# Reading a Binding Site on a PNPLA Domain-Containing Protein

Let's begin with an arginine. It sits in a loop of our target, a PNPLA domain-containing protein, with greasy side chains close by and more positive charge a short way off.

Target sequence: MIECGLVLEGGGMKGIYTAGVLEYFMEKNLYFQNCYGVSAGACHLCSYISKQKKRAYRVALNYLKDKNYCSLHSLLTTGDLFNAELCYNQIPNKLDPYDYKTAAKYEGNAYAVVTNIRTGEAEYMPMREMYKDTIAVRASASLPLVSRNVKIGNEYYLDGGIADAVPIRRAIADGNVKNVVILTKETGYVRKQASPMMLNIIKLKYAKYPKIYELTENRYARYNETLQFLEKEEKAGRAFVIRPQRANDIGRIEKNREKLEALYRLGYQDAKKHYGELAAFLKKEKEL

That arginine is Arg252. Beside it is Ile253, and around them lie Leu72, Leu75, Leu76, Leu81, Met198 and Ile201. Arg191, Lys185 and Lys205 supply the other positive charges. So the site offers two kinds of chemistry, oily and cationic.

Our binder is a 63-residue minibinder.

Starting sequence: SNLSPAEARRMVRISKRRKFNALGYIAWLEYMSKPGQPNPHIDEAKAAYRRNKRLIVEYERMA

Structure prediction before any mutation:
């Protein structure tokens, strides 16, 4: 078990890049002590902690033609763009079984990052406790406007990216001196403010949860500030960042299998290309 | 087909929900899209928005 944090950004279907990076890590037996997955990052973290090679690839690609996987049909009929019954019950429990037992034996910690819609705070839900279901992962990947709020206990949750899109500060606060960060956004990416239309619809839909509007309004500034902080951590030798070098034409929804396969291979190849540097980073003594 | 007034009122509520969900999806897609690039998902969502707007009017006549 590597004494280092692993931080996984979301990105919808762009998260297949992360699945490619994690596949290489599994082949090299690189398993991290503390893992933090946001949205699609939490989804792909599942097959990493269960040690199921190629499962994240299969889950990302084998259901693209199913009208319930990610569709307007699913959104209009169920309230979820990514169909919850297919994605979080039928796939992990029947169609491509998730190895809950191996995941429960993961020697480190793994967290799905969620946003409590009442408080506006990020919460870090243990994934080793997912013995029968994936509700924490579902909550982490439940995007505003296109997903239902997810009830866990007495609280309601949405996608972790609202409150903590790249949880590097949480990883540091948990005692990780070194962190590996996988981003789905390309080098040089700067997040823009949400449009007035999006902000108005968020305000209307989440009128009972005013923290969601507040977080959406300032998300661009908080995200960009977090990336600047991460850049400082990288220059200080405390973070190692893996990310695409160039923008691509793949959005958060992509139905073209060949484009998604290419992005998966890019993630794998980037991890392989930078493995020597990564190995050196992991061996370097902590500076106090 | 002839819906009862109660069935029509239920269809009004469903159509309003679907119209609002389509509108939210349009906003989410436009925020995620590069300016000036066509996005077939946006066109599909706009068609669903317009369809449900028409259905609301039709079902309100039956309620």
């Amino acid at each position: 078990m590597i004494e280092c944090g692993l931080v996984l950004e979301g990105g919808g279907m762009k998260g297949i890049y992360t699945a490619g990076v994690l596949e290489y890590f599994m082949e090299k037996n690189l398993y991290f002590q503390n893992c933090y997955g946001v949205s699609a990052g939490a989804c792909h973290l599942c097959s990493y902690i269960s040690k199921q090679k190629k499962r994240a690839y299969r889950v990302a690609l084998n259901y693209l033609k199913d009208k319930n996987y990610c569709s307007l049909h699913s959104l209009l009929t169920t309230g979820d763009l990514f169909n919850a019954e297919l994605c979080y019950n039928q796939i992990p429990n029947k169609l491509d079984p998730y190895d809950y037992k191996t995941a429960a034996k993961y020697e480190g910690n793994a967290y799905a990052v969620v946003t409590n819609i009442r408080t506006g705070e990020a919460e870090y839900m243990p994934m080793r406790e997912m013995y029968k279901d994936t509700i924490a992962v579902r909550a982490s990947a439940s995007l505003p406007l296109v997903s239902r709020n997810v009830k866990i206990g007495n609280e309601y949750y949405l996608d972790g990216g609202i409150a903590d899109a790249v949880p590097i500060r949480r990883a540091i606060a948990d005692g990780n001196v070194k962190n590996v960060v996988i981003l789905t956004k390309e080098t040089g990416y700067v997040r823009k403010q949400a449009s007035p239309m999006m902000l108005n619809i968020i305000k209307l839909k989440y009128a009972k949860y005013p923290k969601i509007y507040e977080l959406t309004e300032n998300r661009y500034a908080r995200y960009n500030e977090t990336l600047q902080f991460l850049e400082k951590e990288e220059k200080a030798g405390r973070a190692f960042v893996i990310r695409p070098q160039r923008a691509n034409d793949i959005g958060r929804i992509e139905k073209n299998r060949e484009k998604l396969e290419a992005l998966y291979r890019l993630g794998y190849q980037d991890a392989k290309k930078h493995y020597g540097e990564l190995a050196a980073f992991l061996k370097k003594e902590k500076e106090l | 087909s002839n819906l009862s007034p109660a069935e029509a009122r239920r269809m009004v509520r469903i159509s309003k929900r679907r119209k609002f969900n389509a509108l939210g999806y349009i906003a989410w897609l436009e925020y995620m899209s590069k300016p000036g690039q066509p996005n077939p998902h946006i066109d599909e969502a706009k068609a669903a928005y317009r369809r449900n707007k028409r259905l609301i009017v039709e079902y309100e006549r039956m309620a």

Its first helix does most of the touching. Tyr25 and Trp28 lie over the leucines and Ile253, and Arg18 hydrogen-bonds to the backbone of Leu76. Next comes a loop, then a second helix that adds a few contacts. Structures and binding changes alike are computed here; no experiment has confirmed them.

## The loop and the first helix

The binder is changed by Tyr31→Asp and Pro38→Asn, both in the loop. Tyr31 hydrogen-bonds to the target's Arg191 and to the backbone of Lys192, and leans on Ala194 and Met198; Pro38 has no steady contact. What follows for binding, by prediction, is enhancement, and this variant becomes the parent sequence. Asp31 keeps Ala194 and Met198 and hydrogen-bonds to the backbone of Ser195. A negative charge probably suits this arginine-rich neighborhood, though the two swaps are not separated.

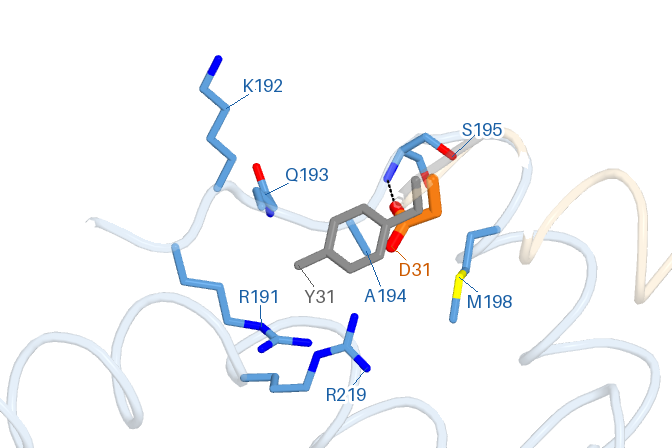
Close-up of Tyr31→Asp, old side chain gray and new one orange, with target residues including Arg191, Ser195 and Met198 in blue. In every panel, a dashed line is a polar contact in that particular model; the text goes by what most predictions agree on, which may be fewer bonds.

Next, Arg18→Asp and Ala27→Glu in the first helix, with Met32→Ile in the loop. In the parent, Arg18 holds the backbone of Leu76, Ala27 rests on Met197, and Met32 covers Arg252. Predicted affinity for this triple variant goes down, and by a lot, so the parent stays. Asp18 loses the hydrogen bond, while Glu27 lies against Met197, Met198 and Ile201. A likely reason is that a charged side chain is poorly matched to those oily neighbors. Ile32 still touches Arg252.

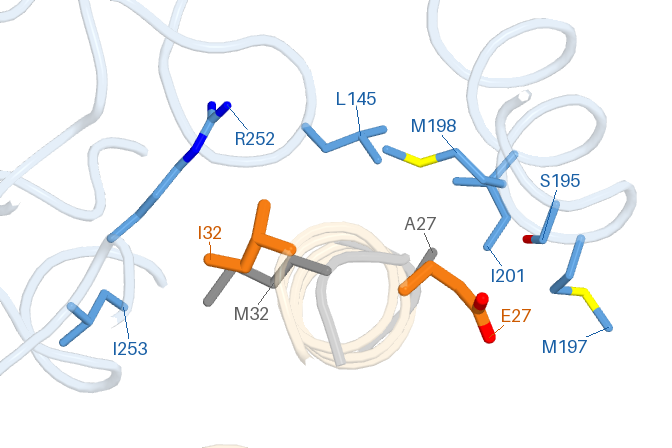
Close-up of Ala27→Glu and Met32→Ile near the target's Met197, Met198, Ile201 and Arg252.

The same two helix positions come up again, as Arg18→His and Ala27→Phe, starting from those same contacts with Leu76 and Met197. After the swaps, the affinity for the target is lower, by prediction, and the parent is kept. Yet His18 retains the hydrogen bond to the backbone of Leu76, and Phe27 reaches Met197, Met198 and Ile201. The contacts at these positions don't explain the loss.

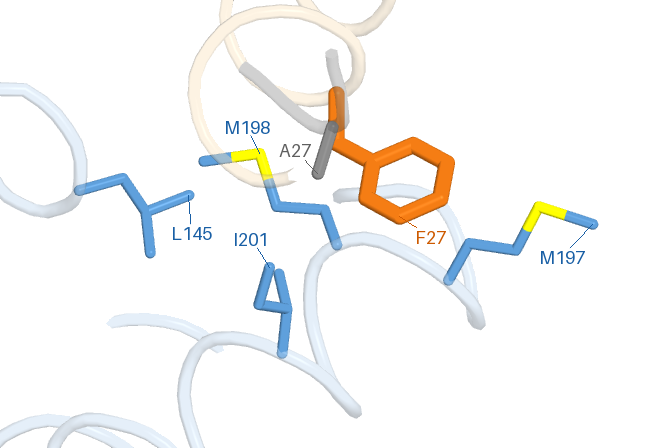
Close-up of Ala27→Phe near the target's Met197, Met198 and Ile201.

Now the binder is changed by Phe20→Glu in the first helix, Asp31→Tyr in the loop and Asn52→Leu in the second helix. Phe20 touches Lys205, Asp31 has the contacts we just met, and Asn52 has none. What follows for predicted binding is no net effect, so the parent holds. Glu20 and Leu52 make no steady contact. Tyr31 hydrogen-bonds to the backbone of Lys192 and sits against Gln193, Ala194 and Met198, which may make up for what the aspartate gave.

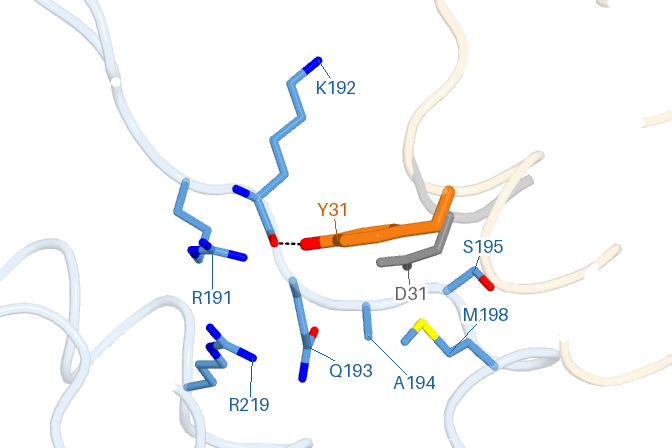
Close-up of Asp31→Tyr near the target's Arg191, Lys192, Ala194 and Met198.

Back to the first helix, with Arg18→Met and Leu29→Ala. Arg18 still has its hydrogen bond to the backbone of Leu76, and Leu29 only grazes Ile253. Predicted affinity for this variant goes down sharply, and we keep the parent. Met18 lies against Leu76 without the hydrogen bond, and Ala29 touches nothing steadily. Losing that polar contact probably hurts, but the smaller residue at 29 may share the blame.

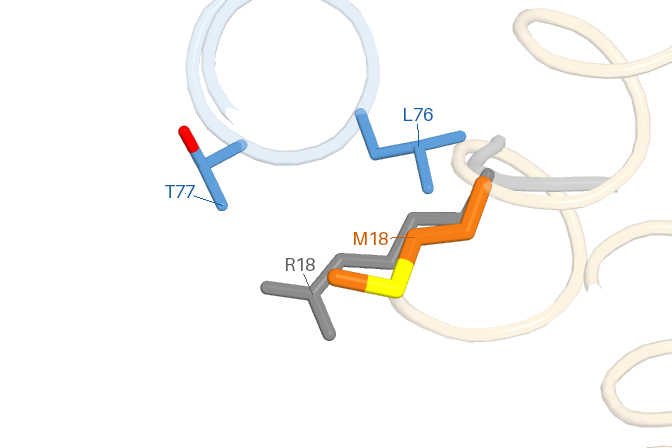
Close-up of Arg18→Met near the target's Leu76 and Thr77.

## Around Leu75, Leu76 and Arg252

This variant carries Asn21→Leu in the first helix, Met32→Asp in the loop and His41→Gln in the second helix. The old residues touch Leu75, Arg252 and Ile253, respectively. After the three swaps, the affinity for the target is higher, by prediction, and we have a new parent sequence. Leu21 covers both Leu75 and Leu76, Asp32 forms a salt bridge with Arg252, and Gln41 stays on Ile253. Oily against oily and negative against positive is a plausible reading, but the credit can't be divided.

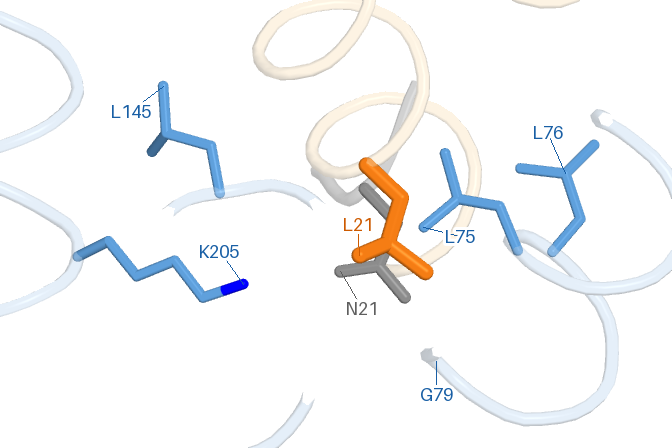
Close-up of Asn21→Leu near the target's Leu75, Leu76 and Lys205.

The binder is changed by Leu23→Tyr and Ile26→Tyr, both in the first helix. Leu23 lies on Met197 and Ile201, and Ile26 just brushes Met197. What follows for predicted binding is no net effect, and the parent remains. Tyr23 keeps both partners, and Tyr26 settles more firmly on Met197. Perhaps the extra aromatic surface adds little here.

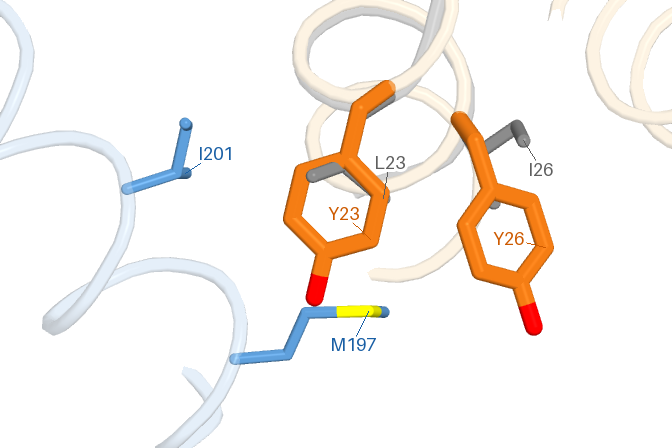
Close-up of Leu23→Tyr and Ile26→Tyr near the target's Met197 and Ile201.

Consider Tyr25→Lys in the first helix and Glu44→Arg in the second. Tyr25 covers Leu72, Leu75, Leu81 and Val146, while Glu44 touches Leu72. Predicted affinity for this variant goes down, so the parent is unchanged. Lys25 still reaches Leu75, Leu81 and Ile253 but leaves Leu72 and Val146, and Arg44 hardly meets Leu72. A charged chain is likely a poor substitute for an aromatic ring among these leucines, though Arg44 may contribute.

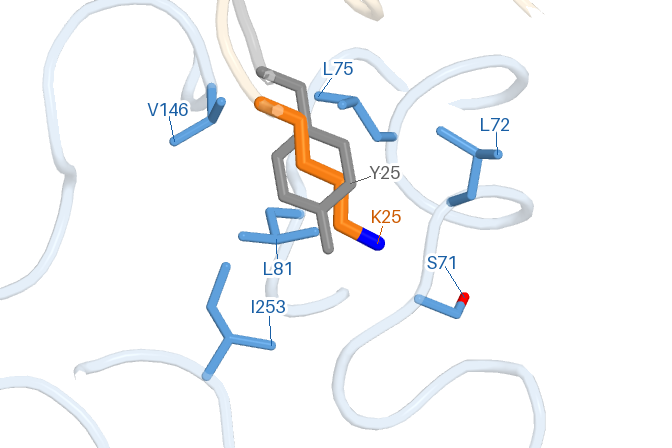
Close-up of Tyr25→Lys near the target's Leu72, Leu75, Leu81 and Ile253.

Here Leu21→Asn restores the original residue in the first helix, together with Gln37→Leu in the loop. Leu21 rests on Leu75 and Leu76, and Gln37 makes slight contact with Asp249. After these swaps, the affinity for the target is lower, by prediction, and the parent stands. Asn21 only skims the two leucines, and Leu37 has no steady contact. The weaker oily contact at 21 fits the drop, though Leu37 could contribute.

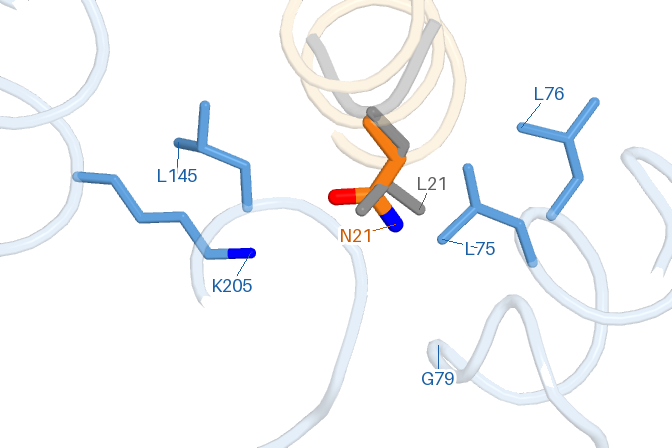
Close-up of Leu21→Asn near the target's Leu75, Leu76 and Lys205.

## The second helix and its neighbors

The binder is changed by Asn39→Arg and Ala45→Gly, both in the second helix. Asn39 touches nothing steadily, and Ala45 only grazes Leu72. What follows for binding is a predicted enhancement, and this becomes the parent sequence. Arg39 still has no steady contact, and Gly45 grazes Leu72 as before. Elsewhere, Asp32 now pairs with Lys185. The swapped residues' own contacts don't explain the gain.

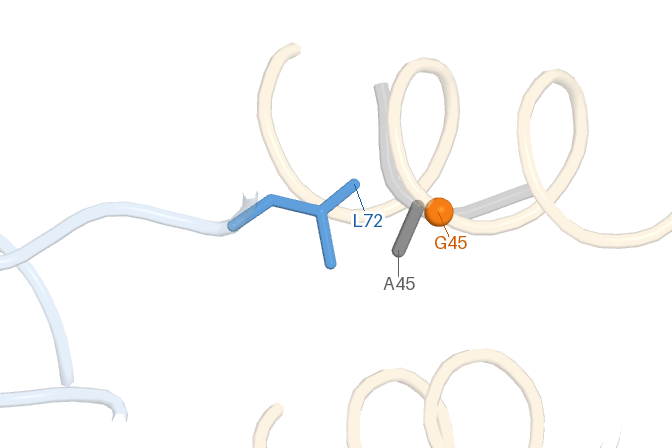
Close-up of Ala45→Gly near the target's Leu72.

In the first helix we take Phe20→Met and Leu23→Asn. Phe20 sits on Ile201 and Lys205, and Leu23 on Ile201. Predicted affinity for this variant stays the same, and the parent is retained. Met20 loses steady contact, and Asn23 merely skims Met197 and Ile201. This edge of the interface seems to carry little of the predicted binding.

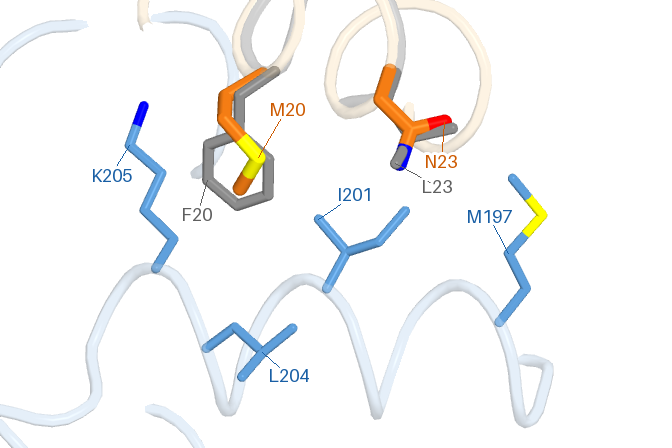
Close-up of Phe20→Met and Leu23→Asn near the target's Ile201 and Lys205.

Then Leu21→Gln and Leu29→Tyr, again in the first helix. Leu21 covers Leu75 and Leu76, and Leu29 now rests on Ile253. After the swaps, the affinity for the target is lower, by prediction, so the parent stays. Gln21 keeps both leucines and even hydrogen-bonds to the backbone of Leu75, while Tyr29 stays on Ile253. A polar side chain may simply fit this oily patch less well, but Tyr29 could also matter.

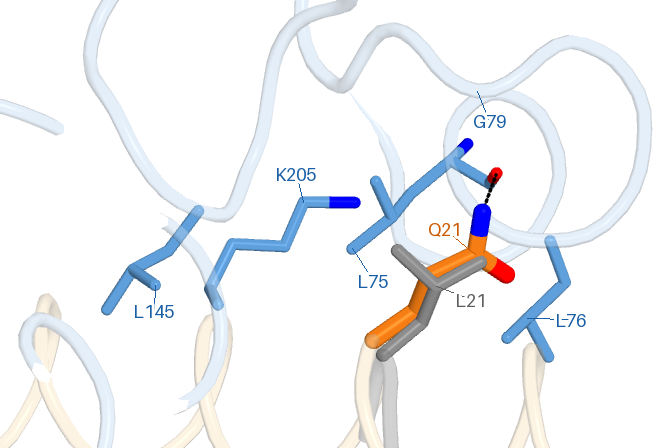
Close-up of Leu21→Gln near the target's Leu75 and Leu76.

The binder is changed by Arg18→His in the first helix and Gln37→Asp in the loop. Arg18 hydrogen-bonds to the backbone of Leu76, and Gln37 skims Asp249, Ile250 and Gly251. What follows for predicted binding is no net effect, and the parent is kept. His18 preserves the hydrogen bond, which may be why it is tolerated, and Asp37 rests on Gly251.

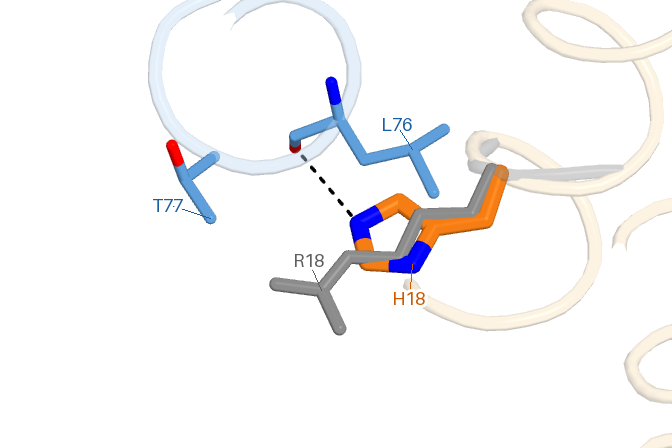
Close-up of Arg18→His near the target's Leu76 and Thr77.

## The outer positions and the helix edge

Ile42→Leu and Met62→Gln both fall in the second helix, where neither old residue has a steady target contact. Predicted affinity for this variant stays the same, and so does the parent. The new residues touch nothing steadily either, which fits the flat result.

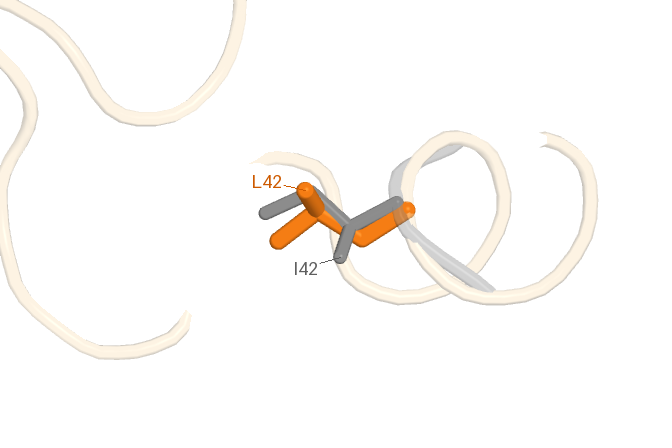
Close-up of Ile42→Leu, with no target residue close enough to be drawn.

Next come Lys34→Gln in the loop and Glu44→Trp in the second helix. Lys34 brushes Ala247 and Asn248, and Glu44 lies on Leu72. After these swaps, the affinity for the target is the same, by prediction, and the parent holds. Gln34 has no steady contact, and Trp44 barely meets Leu72, so the large ring finds little to cover.

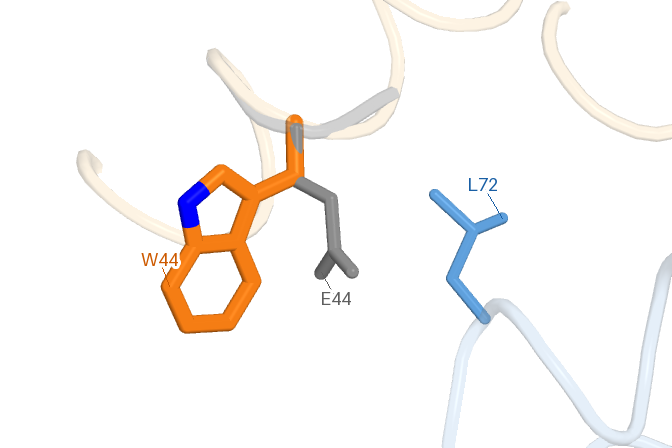
Close-up of Glu44→Trp near the target's Leu72.

In the first helix once more, the binder is changed by Phe20→Tyr and Gly24→Asp. Phe20 touches Ile201 and Lys205; Gly24 grazes Leu145 and Ile201. What follows for predicted binding is no net effect, and the parent stays. Tyr20 loses steady contact, whereas Asp24 gains a salt bridge with Lys205. Those changes may offset each other.

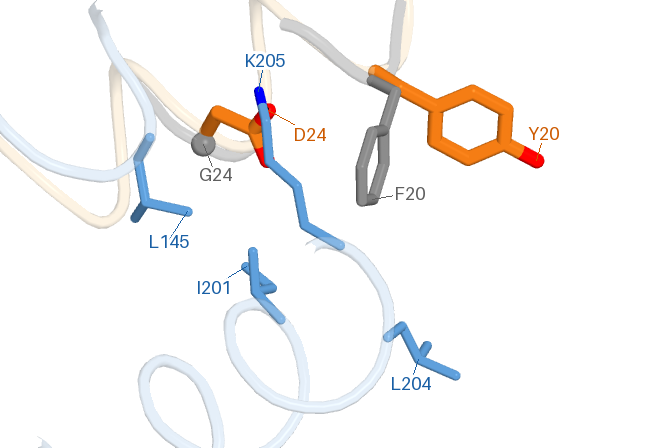
Close-up of Phe20→Tyr and Gly24→Asp near the target's Leu145, Ile201 and Lys205.

So the best design overall is the parent set by Asn39→Arg and Ala45→Gly, with a large predicted improvement over the start.

Final sequence: SNLSPAEARRMVRISKRRKFLALGYIAWLEDDSKPGQNRPQIDEGKAAYRRNKRLIVEYERMA

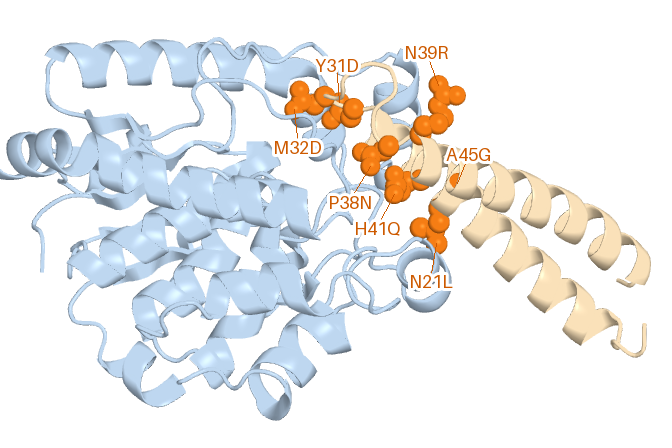
The whole final complex, target pale blue and binder pale orange, with side chains that differ from the start as orange spheres.

## What this target wants from a binder

The predictions favor an oily first helix over the leucines. Position 21 wants leucine: both polar replacements come with losses, each alongside another swap. Position 25 favors an aromatic over lysine, with the same caution. Trp28, never varied, spans Leu81 to Ile253 in the final model.

At 18, favor a side chain that hydrogen-bonds to the backbone of Leu76. Arginine does; histidine does too, with mixed results in different company. Aspartate and methionine lose that bond in variants that are predicted to fall badly. Keep 27 small, since glutamate and phenylalanine both accompany losses, though always with a change at 18.

In the loop, acids at 31 and 32 suit Arg191, Arg252 and Lys185, and both form salt bridges in the final model. The case is not airtight: tyrosine at 31 does as well in one combination. Asn38 ends up hydrogen-bonding to the backbone of Arg252 and Ile253.

Positions 20 and 23 tolerate varied side chains, so effort there promises little. Avoid putting charge against the leucines and methionines, and don't assume that more contacts mean stronger predicted binding.